The target is the DUF4058 domain-containing protein from Oscillatoriales.

Target sequence: MPSPFPGMDPYLEHPDFWQETHNRLIVAIAESILVEIDLLRRGEAMPILNNSIQSDYRVLISRSNRRPLAELYAFNLPDSLPIFLLPLREEDVEPIVNLQELLTGVYDRAGYDYRIDYHRDPIPSLSEQNLIWAKELLQSIE

Starting minibinder sequence: SPELEIVPLSDEEWDKKEAAFDDDVDEDDEKVYIQLVKIDLAKGTGTFAMLEIVKRKDGSTTVKLMAGKWTQPDPNDPNKATLEFTPVKLQ

A model of the two together, with the target as the first chain:
């Protein structure tokens, strides 16, 4: 059974799931471009945030030939995950990354529908408005 | 459509961070960094997962991956976060 949520599933943010979800999603992006992945074990802080916009989630795309500009997709819990282009070569048909479709695949392959207890409130706690919204969506599956 | 944001690093600062991050990268290589970020600005904490995609001079493409947590002790400088790396599973 797919996630009952239209975008990010707030139950996936539980400390038991979040690193797995996050890692599986970034791997899914890499696999969508059909390249072999190496793991880095060292590094220093990279610029990973832009603090000018409040949002629950961000996708930041930095291109070396467009510095200091970066592409920012900021979205919140109720929003659909973004679709973005990932041009690896100047002449290519632009590969499209549909992050929402990738998340759906991650959810299914990880078996999250069997691992999440939707009868409990999510952890971490949602705002009052977001909890009401989540409860309304969860009623539709009962 | 994305918003265009300015990362407050000079090209020289970028090159230094890239070399520290991935010592296989040449300054002249074309690179794309994709970062998936969950953020709690009030706590100055978050999680990230990042791809580095590098187009080499020989035409090959390499992809490297890292993930972890970050803490930003100075709210006025988001690029001076400290990082704690976590293992990434490929399945």
């Amino acid at each position: 059974m797919p996630s009952p949520f239209p975008g990010m599933d707030p139950y996936l943010e539980h400390p038991d799931f979040w690193q797995e979800t996050h890692n599986r999603l970034i791997v899914a992006i890499a696999e969508s471009i059909l390249v072999e992945i190496d793991l880095l074990r060292r590094g220093e802080a990279m610029p990973i945030l832009n603090n000018s916009i409040q949002s629950d989630y961000r996708v930041l795309i930095s291109r070396s030939n467009r510095r200091p500009l970066a592409e920012l997709y900021a979205f919140n819990l109720p929003d659909s995950l973004p679709i973005f282009l990932l041009p690896l070569r100047e002449e290519d048909v632009e590969p499209i990354v549909n992050l929402q479709e990738l998340l759906t695949g991650v959810y299914d392959r990880a078996g999250y529908d069997y691992r999440i207890d939707y009868h409990r409130d999510p952890i971490p706690s949602l705002s009052e408005q977001n909890l009401i919204w989540a409860k309304e969506l969860l009623q539709s599956i009962e | 459509s994305p918003e265009l944001e300015i990362v407050p690093l000079s090209d020289e600062e970028w090159d230094k961070k890239e070399a520290a991050f991935d010592d296989d990268v040449d300054e002249d290589d074309e690179k794309v960094y994709i970062q998936l970020v969950k953020i709690d600005l009030a706590k100055g904490t978050g999680t990230f997962a990042m791809l580095e995609i590098v187009k080499r001079k020989d035409g090959s493409t390499t992809v490297k991956l890292m993930a972890g947590k970050w803490t930003q002790p100075d709210p006025n400088d988001p690029n001076k976060a400290t990082l704690e790396f976590t293992p990434v599973k490929l399945q």

The structures here are modelled, and every effect on binding described below comes from a computed score of the interface, not from an experiment.

What happens when Lys17 to Asp, on helix 1, is combined with Gln35 to Leu, on strand 2? Predicted affinity falls, and the starting design remains the parent. In the parent, the Lys17 side chain hydrogen-bonds to the backbone of the target's Ala45, while Asp17 only packs against that residue. Leu35 keeps the strand's backbone pairing with target Leu60 and adds packing on target Met46. The lost hydrogen bond at position 17 may be part of the cost, but the two mutations are not separated.

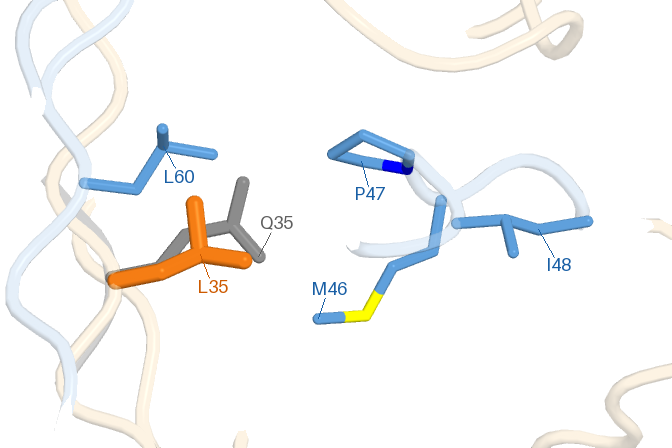
Binder Gln35 (gray) and its replacement Leu35 (orange) near target Met46, Pro47, Ile48 and Leu60 (blue). Each close-up shows one of several predicted models, with close polar atoms joined by dashes; the text goes by what most predictions agree on, which may be fewer bonds.

Does it matter if Ile39, also on strand 2, becomes Thr? Hardly: predicted affinity stays about level, and the parent is kept. The backbone of residue 39 pairs with the target's Asp56 before and after. Thr39 adds a hydrogen bond to target Arg58. The Ile39 side chain has no listed packing on the target, so there is probably little to lose by replacing it.

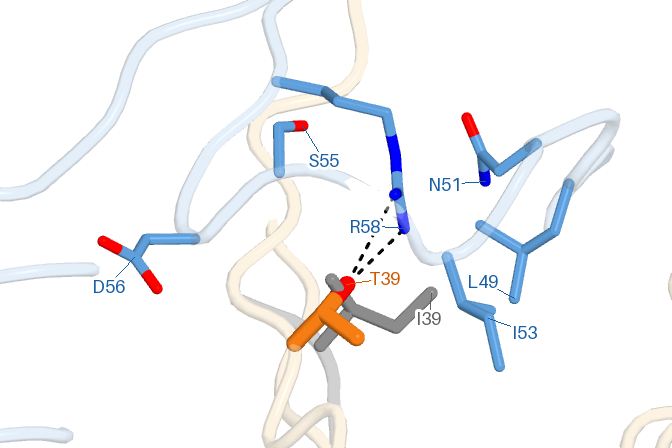
Ile39 to Thr on the binder, with target Asp56 and Arg58 among the residues drawn.

What do Tyr33 to Gln on strand 2 and Lys55 to Ala on strand 3 do together? The variant is predicted to bind more weakly, so the parent stands. Tyr33 packs on the target's Met46. Gln33 loses that contact, though its backbone still pairs with target Ser62. Lys55 forms a salt bridge with target Glu90 and packs on target Arg89, despite the like charge there; Ala55 keeps only the packing. Losing an aromatic contact and a salt bridge plausibly hurts, but the step cannot say which matters more.

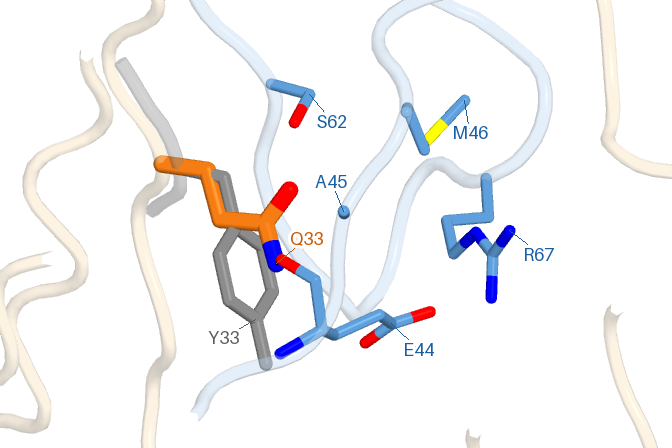
Tyr33 to Gln on the binder, near target Glu44, Ala45, Met46, Ser62 and Arg67.

How does the design respond to three mutations at once: Asp23 to Glu in a loop, Leu36 to Lys in the middle of strand 2, and Leu90 to Phe near the end of the chain? Predicted affinity falls sharply, and the parent is unchanged. In the parent, Asp23 makes a salt bridge with target Arg42, Leu90 packs on target Ile37 and Leu39, and Leu36 packs on target His22, Leu25, Ile26, Ile29 and Val59. The variant has no modelled pose reliable enough to read new contacts from. A charged Lys among so many greasy residues is a likely culprit, though not an isolated one.

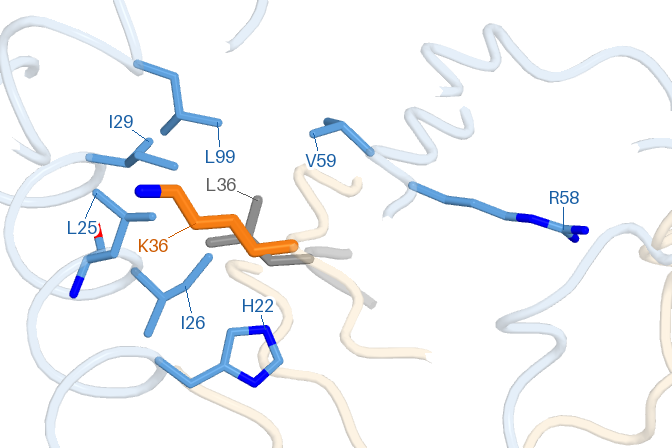
Leu36 to Lys, with the variant laid onto the parent's pose, near target His22, Leu25, Ile26, Ile29 and Val59.

Can the loop residue Ala81 be enlarged to Leu? This single mutation brings a large drop in predicted affinity, and the parent stays. Ala81 only grazes the target's Ala45, whereas Leu81 packs on target Asn51. Meanwhile, the start of the binder loses contacts: Pro2 with target Glu71, the Glu3 backbone with target Leu72, and Glu5 with target Asn50. The bulkier side chain may not fit without disturbing the surrounding interface.

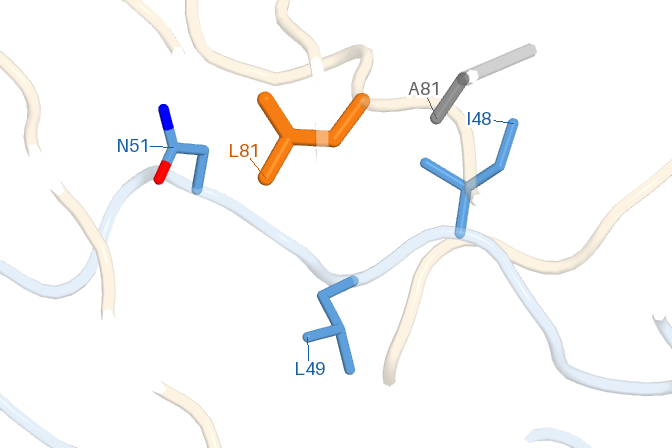
Ala81 to Leu, with the old binder laid onto the new pose, near target Ile48, Leu49 and Asn51.

What follows from Glu3 to His in the first loop, Glu18 to Pro on helix 1 and Gln35 to Glu on strand 2? Binding is predicted to weaken, leaving the parent in place. The backbone of residue 3 switches its pairing from target Leu72 to target Ala74. Glu18 gives up a salt bridge with target Arg67, and Pro18 packs on target Ala45 instead. Glu35 keeps its contacts with target Leu60 and adds a side-chain hydrogen bond to the backbone of target Ile48. The missing salt bridge is one plausible cost, but the three mutations remain entangled.

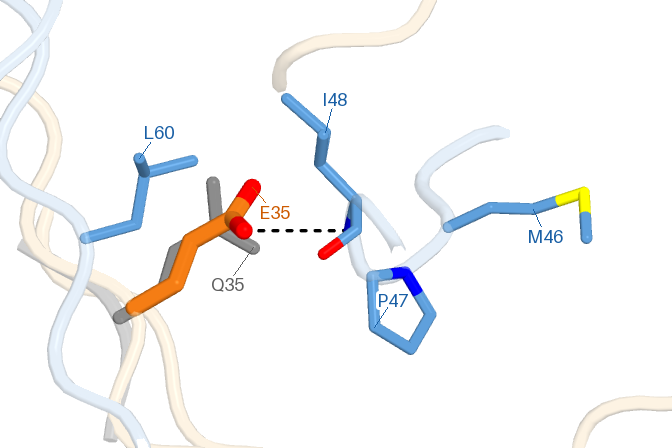
Gln35 to Glu on the binder, near target Met46, Pro47, Ile48 and Leu60.

And if Gln35 alone becomes His? Predicted affinity barely moves, so the parent is retained. The backbone pairing with target Leu60 survives, while the side chain's packing shifts from Leu60 to target Ile48. One modest contact seems to replace another.

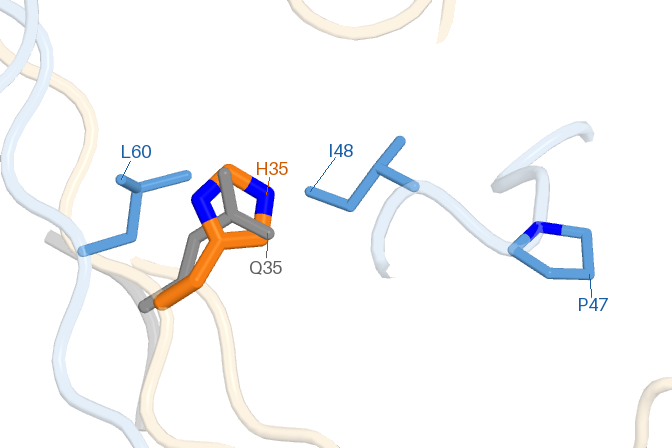
Gln35 to His on the binder, near target Pro47, Ile48 and Leu60.

What is the combined effect of Leu9 to Ile in a loop, Ala49 to Tyr on strand 3 and Phe85 to Leu on strand 5? There is no clear change in predicted affinity, and the parent is kept. Tyr49 retains Ala49's packing on target His22 and Ile26, adds target Trp18, and hydrogen-bonds through its side chain to the backbone of target Gln19. Ile9 trades target Pro47 for Pro68, Leu69 and Ala70, while Leu85 loses Phe85's packing on target Arg42. The binder also shifts on the target, and its first residues lose contacts with target Asn50, Glu71 and Leu72. Those losses may offset the gains.

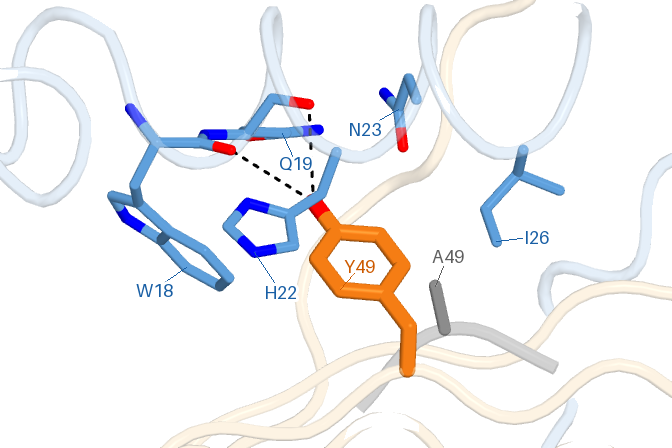
Ala49 to Tyr on the binder, near target Trp18, Gln19, His22, Asn23 and Ile26.

How do Glu3 to Phe, Leu36 to Ile and Ala49 to Arg fare as a set? About as well as the parent, which therefore stays. Phe3 adds packing on target Ile53 and keeps the backbone pairing with target Leu72. Ile36 holds on to target His22, Leu25, Ile26 and Ile29, losing only Val59. Arg49 still packs on target His22 and Ile26 and gains hydrogen bonds to target Gln19 and Asn23. Position 36 remains greasy, which probably helps preserve its contacts.

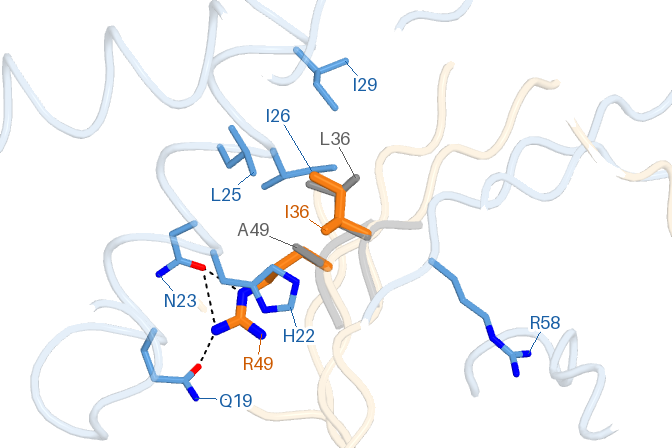
Leu36 to Ile and Ala49 to Arg on the binder, with target Gln19, His22, Asn23, Leu25, Ile26 and Ile29 among the residues drawn.

What changes with Leu41 to Phe, in the loop after strand 2, and Leu65 to Val, on strand 4? Predicted affinity is essentially unchanged, and the parent carries on. Phe41 keeps packing on target Gln54 and reaches Ser55. Val65 still packs on target Ile26 but no longer on Val27 or Ile37; its backbone stays paired with target Asp38 and Leu40. The smaller side chain is still greasy, which may be why the loss is tolerated.

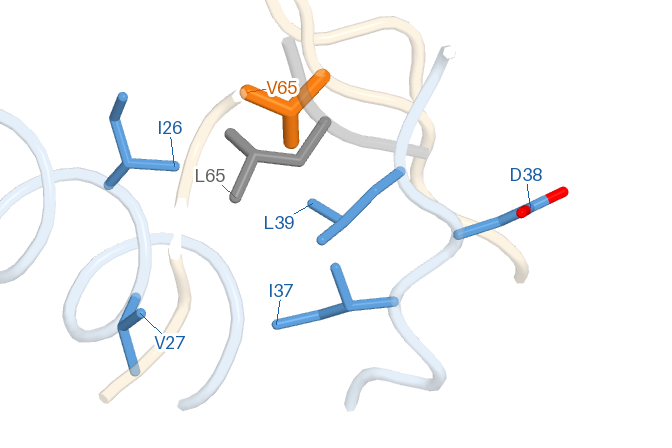
Leu65 to Val on the binder, near target Ile26, Val27, Ile37, Asp38 and Leu39.

What do Pro2 to Tyr, Ala20 to Asp and Gln35 to Asp do in one variant? Together they lower predicted affinity, so the parent holds. Pro2 packs on target Glu71 and Tyr73; Tyr2 packs on target Ile53 and pairs through its backbone with target Leu72. Ala20's packing on target Glu44 disappears, and Asp20 only brushes target Arg41. Asp35 keeps its contacts with target Leu60. Nearby, Glu5 loses both its hydrogen bond to target Asn50 and its backbone pairing with target Ala70, which may contribute to the fall.

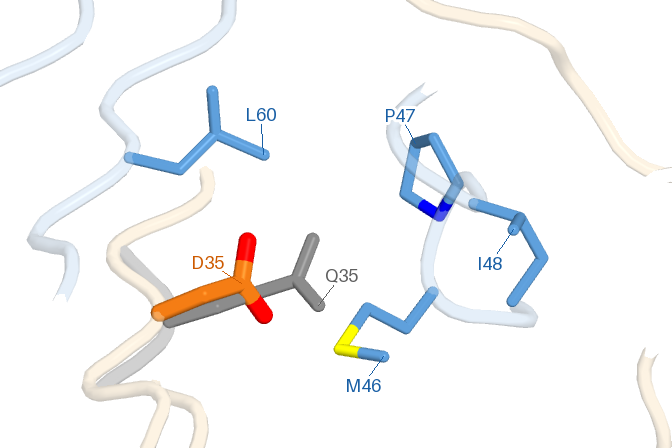
Gln35 to Asp on the binder, near target Met46, Pro47, Ile48 and Leu60.

What if Tyr33 becomes Ser while Leu65 becomes Asp? The pair is predicted to bind far more weakly, and the parent remains. Tyr33 packs on target Met46, and Leu65 on target Ile26, Val27 and Ile37. No trustworthy pose emerges for the variant, so its contacts cannot be compared. Placing a negative charge among those greasy target residues is a likely problem, although the loss of Tyr33 may also contribute.

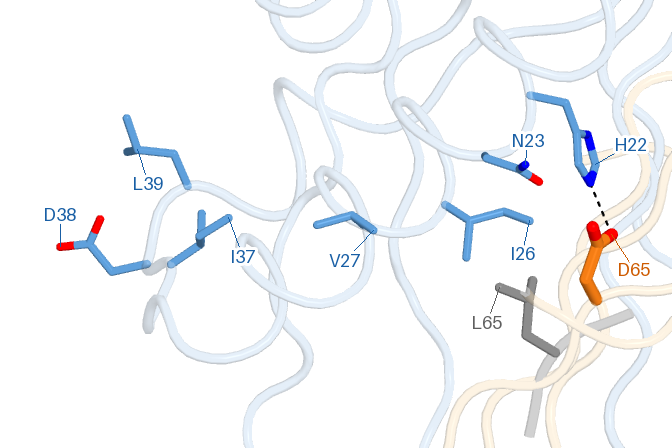
Leu65 to Asp on the binder, near target His22, Asn23, Ile26, Val27, Ile37, Asp38 and Leu39.

Is Thr61 to Ser, on strand 4, a neutral trim? No, predicted affinity falls, and the parent is kept. Thr61 makes only slight contact with target Arg89, and Ser61 makes none that lasts. Other contacts fade too, including Phe21 with target Met46 and Glu5 with target Asn50. So small a change at position 61 does not readily explain the result.

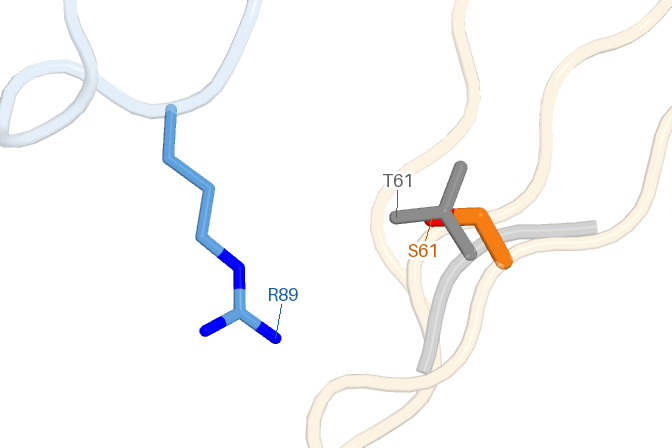
Thr61 to Ser on the binder, near target Arg89.

What does trimming Ala49 to Gly, on strand 3, do? The variant is predicted to bind more tightly and becomes the new parent. Surprisingly, Gly49 merely grazes target His22 and Ile26, where Ala49 packs on both. Elsewhere, Val88 gains packing on target Ile26, but Phe21 loses target Met46 and Leu36 loses target Val59. The contacts do not account for the improvement.

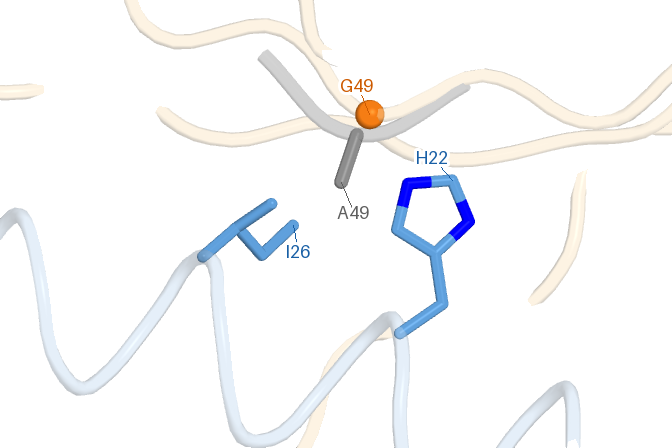
Ala49 to Gly on the binder, near target His22 and Ile26.

With Gly49 in place, what do Leu4 to Pro in the first loop and Trp70 to Phe on strand 4 bring? Predicted affinity rises, and both mutations pass into the parent. Pro4 retains Leu4's packing on target Glu71 and Tyr73. Trp70 packs on target Leu49, but Phe70 has no steady contact. At a distance, Asp22 gains a salt bridge with target Arg42, and Ser1 packs on target Ile83. These may help, but the step does not show which mutation deserves the credit.

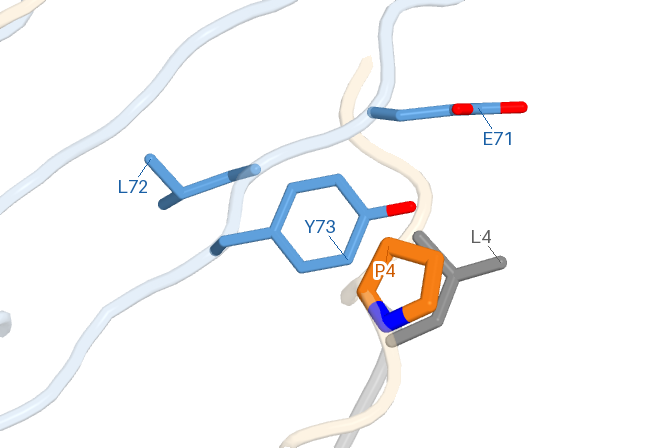
Leu4 to Pro on the binder, near target Glu71, Leu72 and Tyr73.

Next, how do Glu5 to Lys on strand 1, Lys17 to Leu on helix 1 and Thr61 to Ile on strand 4 act together? This variant is predicted to bind more tightly again, and all three mutations join the parent. Lys5 preserves the backbone pairing with target Leu72. Position 17 moves from packing on target Ser62 to packing on target Ile48. Ile61 keeps Thr61's contact with target Val35 and adds Leu88 and Arg89. Larger greasy surfaces at 17 and 61 plausibly help, but the three contributions are not separated.

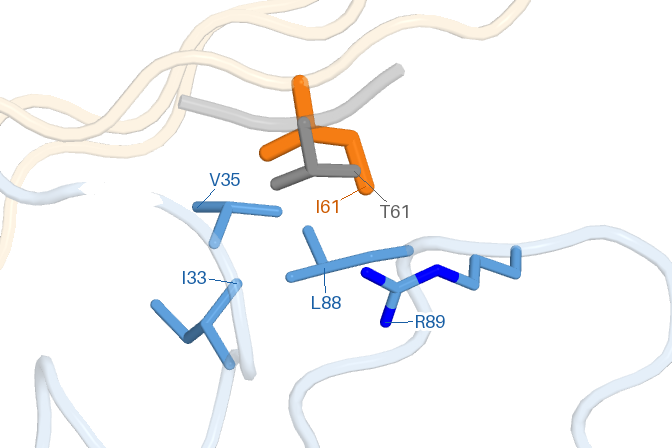
Thr61 to Ile on the binder, near target Ile33, Val35, Leu88 and Arg89.

Does Glu30 to Leu, at the start of strand 2, alter the balance? Not noticeably; predicted affinity is about the same, and the parent stays. Glu30 lightly touches target Ser64, Asn65 and Pro87, while Leu30 packs on Asn65. Leu36 gains a backbone hydrogen bond to target His22 but loses packing on His22 and Ile26. Small gains and losses may cancel.

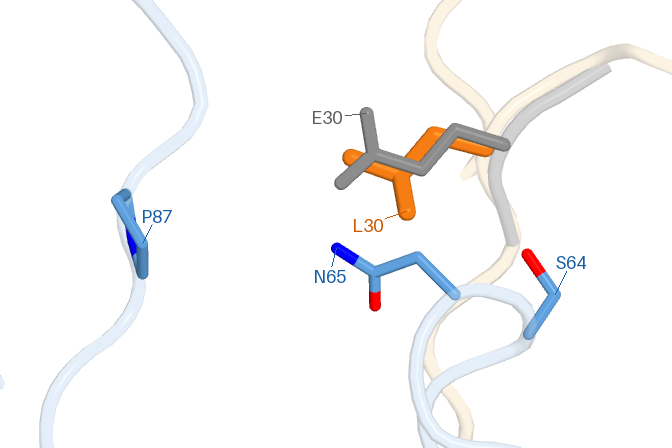
Glu30 to Leu on the binder, near target Ser64, Asn65 and Pro87.

What results from Gly49 to Val, Ile61 to Phe and Val88 to Leu, the last in the loop near the chain's end? Predicted affinity drops, and the parent is retained. Val49 restores packing on target His22 and Ile26. Phe61 touches the same target residues as Ile61: Val35, Leu88 and Arg89. Leu88 swaps target Leu39 for Leu40. The local contacts look no poorer, so they do not explain the decline.

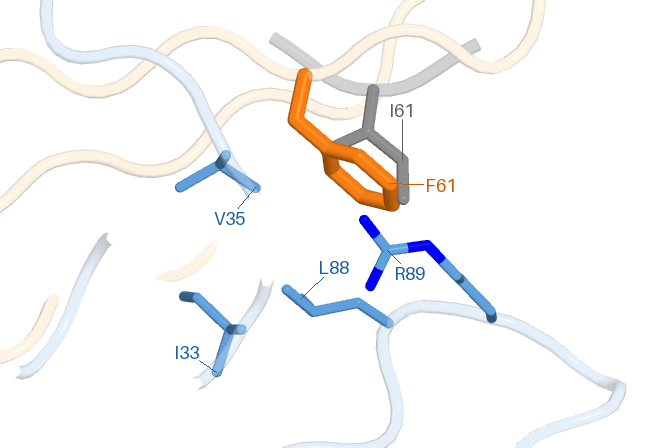
Ile61 to Phe on the binder, near target Ile33, Val35, Leu88 and Arg89.

Finally, what do Ile34 to Phe and Val37 to Glu, both on strand 2, do together? They are predicted to weaken binding, so the parent is unchanged. Phe34 keeps target Phe84 and Leu86 and adds Ile26, Ile29, Val59 and Ile61. Glu37 keeps the backbone pairing with target Arg58 and gains a salt bridge with it, but loses Val37's packing on target Pro47. Leu17 also loses target Ile48. Putting a charge where a greasy side chain packed may outweigh the new contacts, though the mutations are not tested apart.

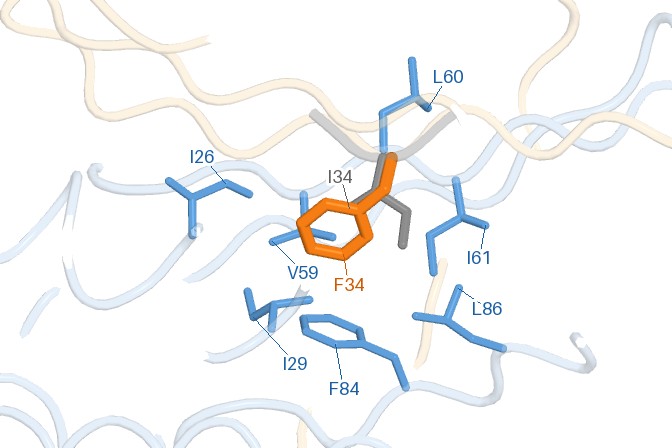
Ile34 to Phe on the binder, near target Ile26, Ile29, Val59, Leu60, Ile61, Phe84 and Leu86.

The best design overall is therefore the parent carrying Pro4, Lys5, Leu17, Gly49, Ile61 and Phe70. It is predicted to bind much more tightly than the starting design.

Final minibinder sequence: SPEPKIVPLSDEEWDKLEAAFDDDVDEDDEKVYIQLVKIDLAKGTGTFGMLEIVKRKDGSITVKLMAGKFTQPDPNDPNKATLEFTPVKLQ

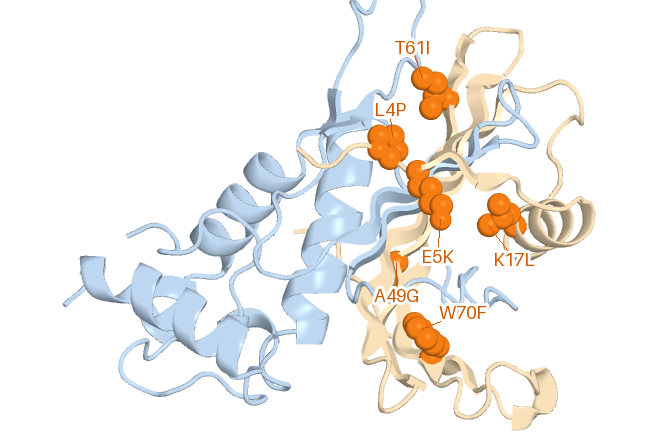
The whole final complex, with the target in pale blue, the binder in pale orange and the side chains that differ from the start as orange spheres.

What does this target want from a binder? The predictions favor a greasy core, with Leu36 and Leu65 facing target residues such as Ile26 and Ile29 or Val27 and Ile37. Ile and Val appear tolerable at these two positions, respectively, while the variants that put Lys at 36 or Asp at 65 fare very badly, albeit alongside other mutations. Strand 2 also pairs along its backbone with the target, and Tyr33 is best left alone, since both variants that replace it do worse. At position 35, polar Gln suits the site and His is tolerated; Leu, Glu and Asp appear only in weaker combinations. Position 61 favors a medium-sized greasy side chain: Ser alone does worse, Ile belongs to an improved set, and Phe to a weaker one. Leu17 likewise comes with an improvement, whereas Asp17 does not. Gly49 is favored over Ala on its own, for reasons the contacts leave open, and Ala81 should stay small. The general advice is to match grease with grease, keep charges out of the core, and distrust added bulk even when it adds contacts.